A tryptophan in a loop of the high-potential iron-sulfur protein from Comamonadaceae was the landmark of this site, which also included several leucines and alanines. The binder modelled against it was a nanobody (VHH).

Target sequence: MVDEKEPQAVTLSYVSDASRVDKTKFPAYAAGSRCSTCALYQGAPSDASGPCPLFQGKRVAASGWCSAWAKKA

Starting nanobody: QVQLVEYGGGSVQAGGYLRLSCVASGSISDIVREGWYRQAPGKERELVASIWILDVTMYADSVKGRFTISRDNAKNTVYLQMNSLKPEDTAVYYCAARDQYSHEFNYWGQGTQVTVSS

Here is the predicted structure of the unmutated complex.
Amino acid sequence: MVDEKEPQAVTLSYVSDASRVDKTKFPAYAAGSRCSTCALYQGAPSDASGPCPLFQGKRVAASGWCSAWAKKA
Amino acid sequence: QVQLVEYGGGSVQAGGYLRLSCVASGSISDIVREGWYRQAPGKERELVASIWILDVTMYADSVKGRFTISRDNAKNTVYLQMNSLKPEDTAVYYCAARDQYSHEFNYWGQGTQVTVSS
Repeated sequence: MVDEKEPQAVTLSYVSDASRVDKTKFPAYAAGSRCSTCALYQGAPSDASGPCPLFQGKRVAASGWCSAWAKKA
Repeated sequence: QVQLVEYGGGSVQAGGYLRLSCVASGSISDIVREGWYRQAPGKERELVASIWILDVTMYADSVKGRFTISRDNAKNTVYLQMNSLKPEDTAVYYCAARDQYSHEFNYWGQGTQVTVSS
């Protein structure tokens, strides 16, 4: 599991729960933006966590978020 | 501010190849994603390929196996190698970049024309 304090997580402002996103820093944040809805997320729909290539395949929380989040096509 | 300039557009026959370049300058340290869009006459602009930090890539289904996006960090340049070109690839191609504070691409190049003749 990715630690919120590791260097890459700090760089991307990763949080394991999207409810903790700093909306002052990220005013474009919108509800529904979480790892499980991200184009890069590699977890199954029922998983609580899944791999993310931005963390070298380490697992991110499905309810998490980072500043590189992108909507699925 | 970030500036993006496209190079490498032109005309080729079907089955040919082109390589587009996008040179970025300015305050690029906050860029987390870059990409190529295209727009054909009378159609909406569509994402063709994108690349995130750590060179994570994604492609539209219509170009998978034919197009390759890559980056040279020493030159601040993103490339789109376009192989096996088809007339339906004819469009203006735009380079785009996104900083970490936006959910959408917020910097755009001027566009470069790609024309593929049958």

Every structure and outcome here came from computation, and none was measured in an experiment. Residues are numbered sequentially along each chain, not by an antibody scheme.

In the starting model, the nanobody's CDR2 lay against target L12, L40, P53 and L54. Its CDR3 met the tryptophan, target W69, along with the neighbouring backbone and the loop carrying target K25 and F26. Each candidate was built on and compared with the reference, meaning the best design up to that point. Mutations always refer to the binder.

## Candidate 1: L54I+R98H

Introduced into the starting binder, L54I+R98H was a predicted setback for binding. In CDR2, isoleucine rested on target L54 as leucine had. In CDR3, R98 had hydrogen-bonded to the backbone of target S67 and W69 and lain against A68, whereas histidine only grazed W69. Losing arginine's reach was the likelier cause, although the mutations were not tested separately.

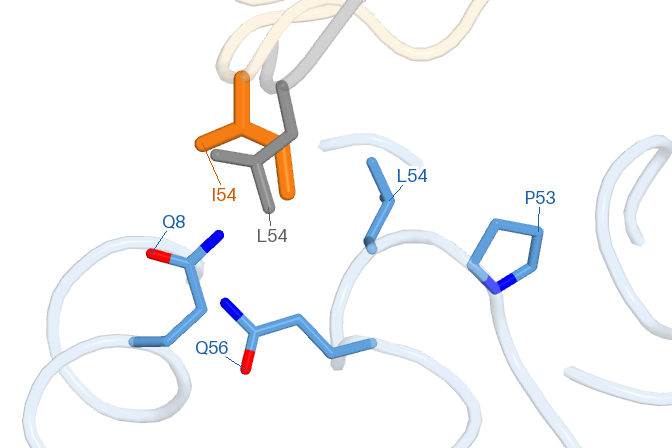
L54I beside target Q8, P53 and L54, with the old side chain in gray, the new one in orange and target residues in blue. Here and below, any dashes link polar atoms that lie close in one sampled model; a bond that most other predictions lack is treated as absent in the text.

## Candidate 2: W52H

W52H seemed to diminish predicted affinity sharply. This CDR2 tryptophan had packed against target L40, L54 and A70 and formed a hydrogen bond to the backbone of A68. With histidine, the model could not settle on a reliable pose. A small, polar ring was probably a poor match for such a hydrophobic patch.

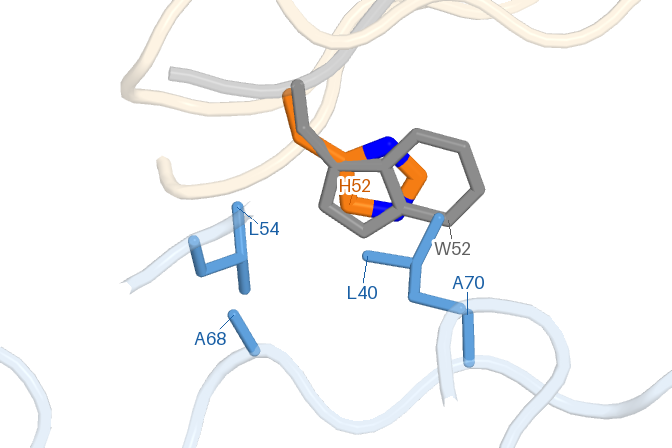
W52H with target L40, L54, A68 and A70.

## Candidate 3: Q100K

Q100K left the nanobody about as good a binder in the prediction. The CDR3 glutamine had hydrogen-bonded to target S67, while lysine merely brushed T11, F26 and S67. That bond apparently added little, and the reference kept its glutamine.

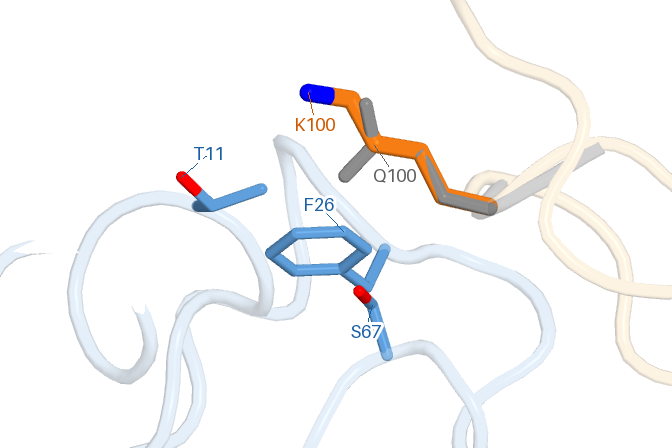
Q100K near target T11, F26 and S67.

## Candidate 4: L54F

L54F was a computed improvement for binding. Leucine at this CDR2 position had packed only against target L54, and phenylalanine extended the contact to the helical residues Q8 and L12. The broader ring plausibly covered more of the surface, outweighing the loss of packing between binder V56 and target L40. This candidate became the reference.

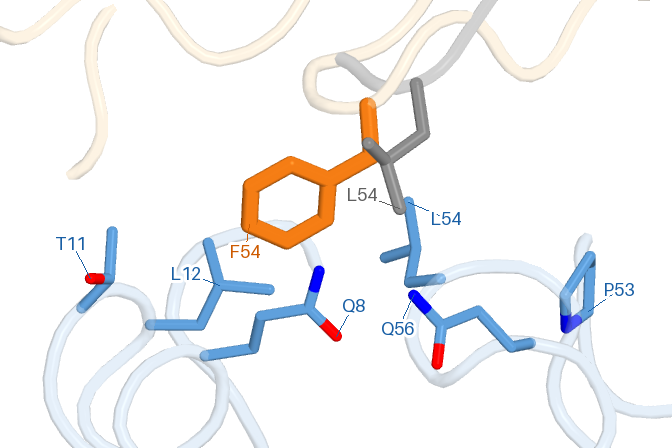
L54F among target Q8, T11, L12 and L54.

## Candidate 5: S102M+H103E

S102M+H103E seemed to enhance affinity in the model. At CDR3 position 102, methionine only skimmed target A28, as serine had. Glutamate at 103 preserved histidine's packing against target W69 and added a hydrogen bond to target S33, while binder V56 regained target L40. A carboxylate is a good partner for a serine hydroxyl, which may explain the gain, but neither mutation was isolated. Both were carried into the new reference.

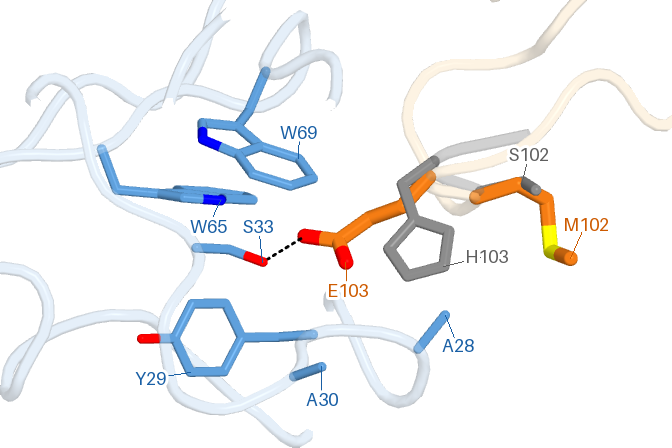
S102M+H103E with target A28, S33, W65 and W69.

## Candidate 6: R33G+I53L

R33G+I53L left the nanobody a weaker predicted binder. In CDR1, glycine gave up arginine's marginal contact with target A70. In CDR2, I53 had sat against target L12, but leucine made only glancing contact with L12 and L54.

Binder W52 also lost its packing on target L54 and its bond to the A68 backbone, and binder V56 lost target L40. New contacts from binder M58 to target L40 and from binder E103 to the target A30 backbone did not compensate. Either mutation could have unsettled CDR2.

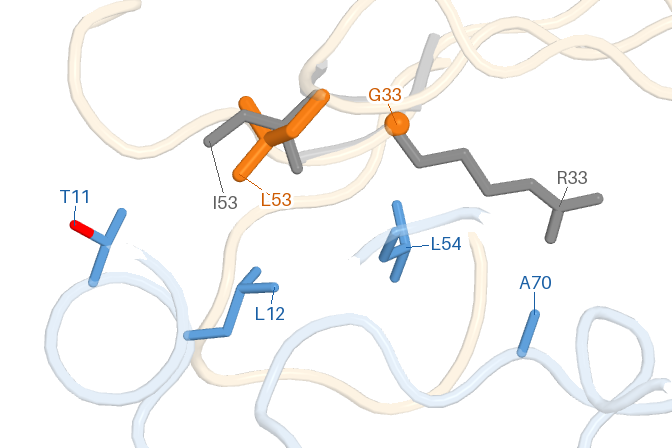
R33G+I53L with target T11, L12, L54 and A70.

## Candidate 7: F54Y

Introduced into the reference, F54Y was a roughly neutral change for predicted binding. Tyrosine stayed against target Q8 and L54, though it no longer packed on L12. This suggested that the large aromatic ring mattered more than that particular contact. Phenylalanine was retained.

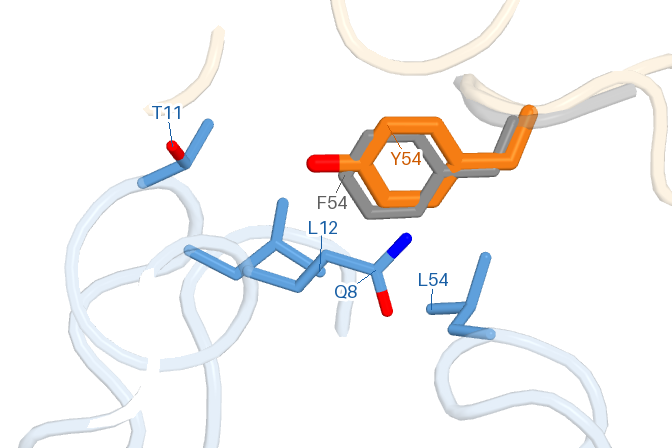
F54Y beside target Q8, L12 and L54.

## Candidate 8: Y101V

Y101V appeared to lower computed affinity. The CDR3 tyrosine had lain against target K25 and F26, where a ring can meet both the lysine's hydrocarbon stem and another aromatic group. Valine, probably too short for this role, only brushed those residues and A28. Binder Q100 gained packing against target S67, but the candidate was dropped.

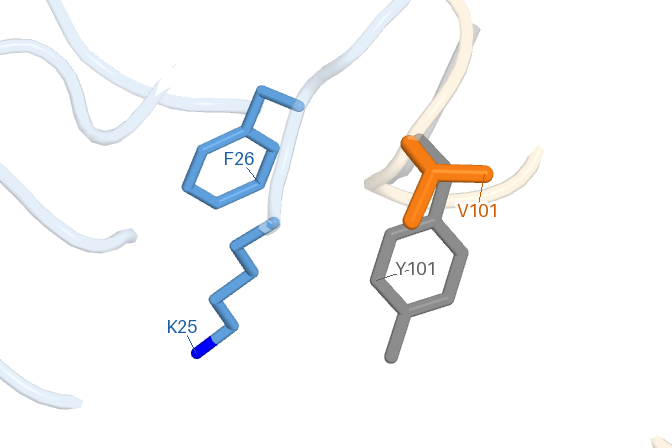
Y101V next to target K25 and F26.

## Candidate 9: R98T+E103F

R98T+E103F made the nanobody a far weaker binder in the model. Threonine had no lasting contact with the target, so arginine's bonds to the S67 and W69 backbone and its packing on A68 were gone. Phenylalanine at 103 exchanged target S33 and W69 for A28, Y29 and W65, and binder M58 picked up target L40. The added packing apparently could not replace these CDR3 hydrogen bonds, though each mutation's share was unknown.

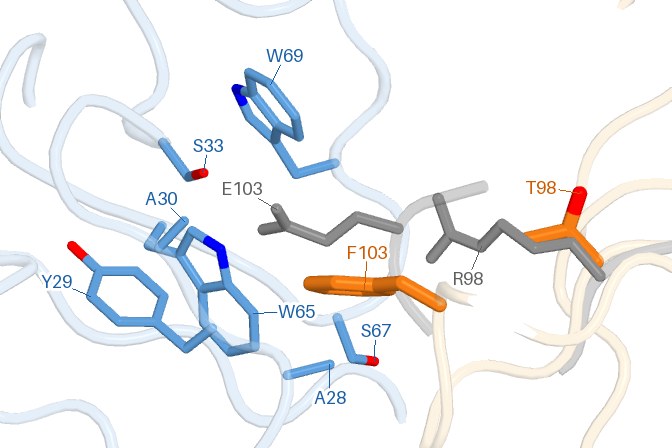
R98T+E103F among target A28, Y29, S33, W65, S67 and W69.

## Candidate 10: Y101N

Y101N was a setback for modelled binding. Asparagine made only light contact with target K25 and A28, in place of tyrosine's packing on K25 and F26. A small polar residue had now fallen short just as a small hydrophobic one had, which pointed to the ring as the useful feature.

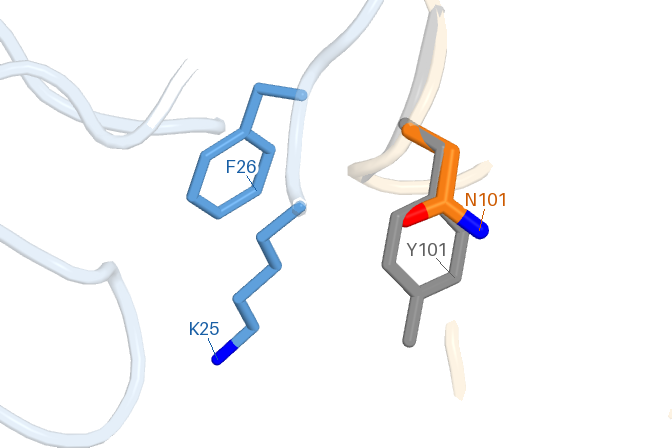
Y101N with target K25 and F26.

## Candidate 11: F54P

F54P seemed to cut predicted affinity severely. Phenylalanine had spanned target Q8, L12 and L54, whereas proline hardly reached Q8. Besides removing that packing, proline restricts the backbone and may have distorted CDR2.

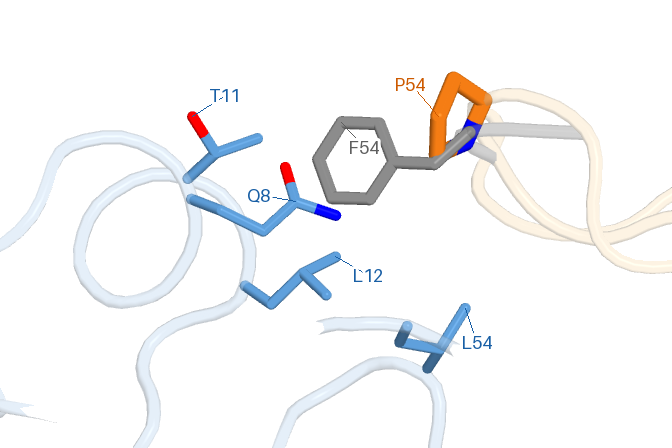
F54P near target Q8, L12 and L54.

## Candidate 12: F54T+Y101V

F54T+Y101V left a binder predicted to be much weaker. Threonine held on to target L54 but lost Q8 and L12, and valine only skimmed the target loop from K25 to A28. Binder E103 gained packing on target Y29 and a bond to the A30 backbone. The fall was greater than with Y101V alone, suggesting that removing the ring at binder position 54 carried its own cost.

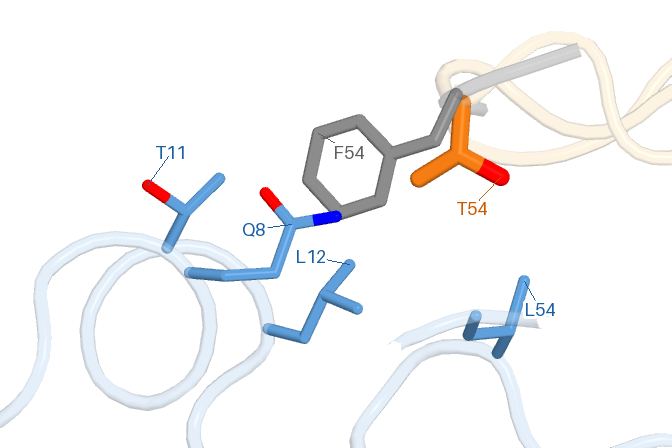
F54T with target Q8, T11, L12 and L54.

## Candidate 13: I53L+V56I

Introduced together, I53L+V56I set computed binding back. Isoleucine at CDR2 position 56 met target L40, P53 and L54, as valine had. Leucine at 53 again sat only loosely by target L12, and binder F54 lost its packing there too. Binder R33 gained target A70 and binder E103 bonded to the target A30 backbone, without rescuing the design. Poorer coverage of L12 was a plausible cause, though V56I could not be cleared.

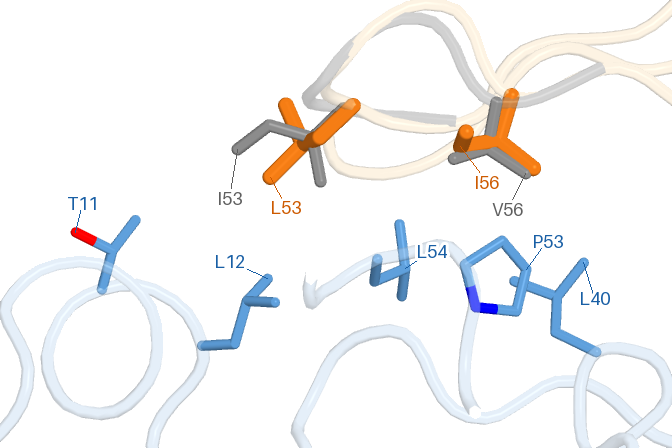
I53L+V56I beside target L12, L40, P53 and L54.

## Candidate 14: E104L

E104L seemed to diminish affinity in the prediction. Neither glutamate nor leucine at this CDR3 position touched the target consistently, so the contacts did not explain the result. The reference kept E104.

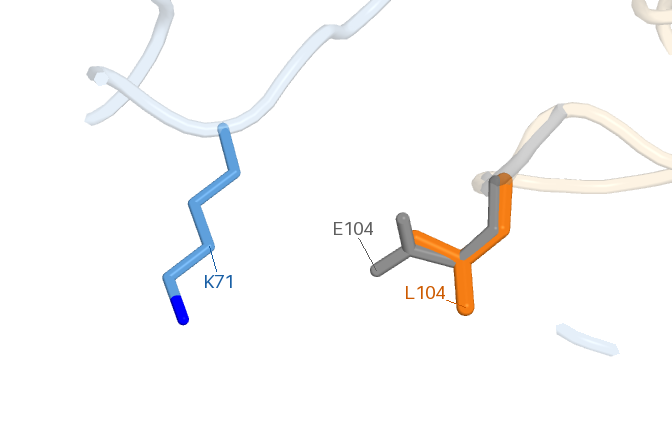
E104L with target K71.

## Candidate 15: I53L+Y101L

I53L+Y101L left the nanobody a weaker binder by computation. Packing gave way to glancing contact at both sites, against target L12 for position 53 and against target K25 and F26 for position 101. Hydrophobicity without the matching shape appeared insufficient, although the loss could not be divided between the mutations.

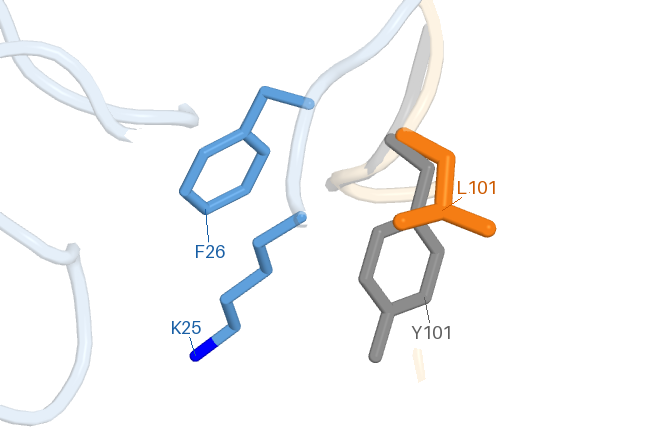
Y101L beside target K25 and F26.

## Candidate 16: W52F

Introduced into the reference, W52F was a predicted improvement for binding. Phenylalanine kept the packing against target L40, L54 and A70 while giving up the hydrogen bond to the A68 backbone, and binder M58 gained target L40. Set beside W52H, this suggested that the patch needed a hydrophobic ring more than a hydrogen-bond donor. The mutation was carried forward.

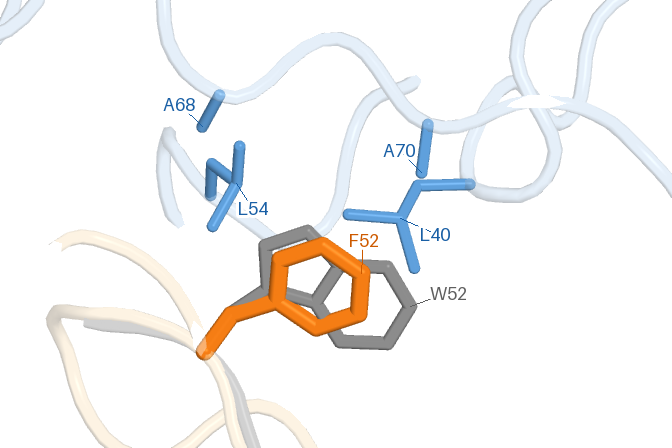
W52F among target L40, L54, A68 and A70.

## Candidate 17: F54H+V56K

F54H+V56K appeared to reduce modelled affinity greatly. Histidine packed against and hydrogen-bonded to target Q8 but lost L12 and L54. Lysine retained target P53 and lost L40 and L54. Polar and charged side chains probably suited this leucine-rich surface poorly, though neither was tried alone.

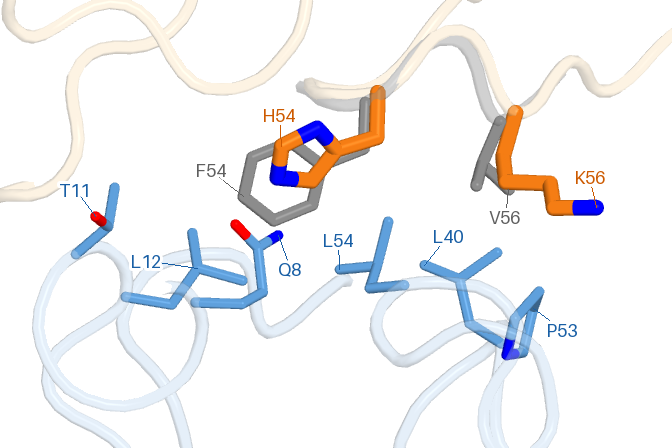
F54H+V56K with target Q8, L12, L40, P53 and L54.

## The resulting design

The best design was candidate 16, carrying W52F+L54F+S102M+H103E. It was predicted to bind far better than the starting nanobody, and its interface was modelled with confidence.

Final sequence: QVQLVEYGGGSVQAGGYLRLSCVASGSISDIVREGWYRQAPGKERELVASIFIFDVTMYADSVKGRFTISRDNAKNTVYLQMNSLKPEDTAVYYCAARDQYMEEFNYWGQGTQVTVSS

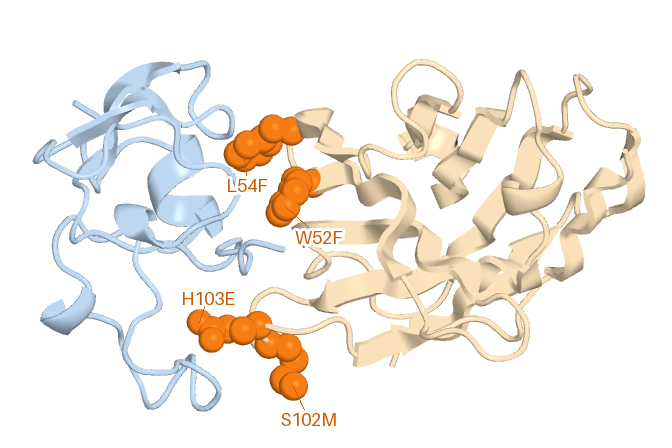
The final complex, with the target in pale blue, the binder in pale orange and the side chains that differ from the start as orange spheres.

## What the target favored

The predictions favored a hydrophobic CDR2 over target L12, L40, P53 and L54. Phenylalanine did best at binder position 52, and phenylalanine or tyrosine at 54, supported by binder I53, V56 and M58. In CDR1, V32 rested against target A68.

In CDR3, they favored arginine at 98 to reach the backbone of target S67 and W69, and tyrosine at 101 to cover target K25 and F26. Glutamate at 103, which arrived together with M102, met target S33 and W69. Binder position 100 accepted either glutamine or lysine.

The predictions argued against histidine at binder position 52, proline at 54, small side chains at 101 and leucine at 104. On the less direct evidence of paired mutations, they also discouraged replacing R98, swapping I53 for leucine, and placing small polar or charged residues at binder positions 54 and 56, opposite the target's leucines.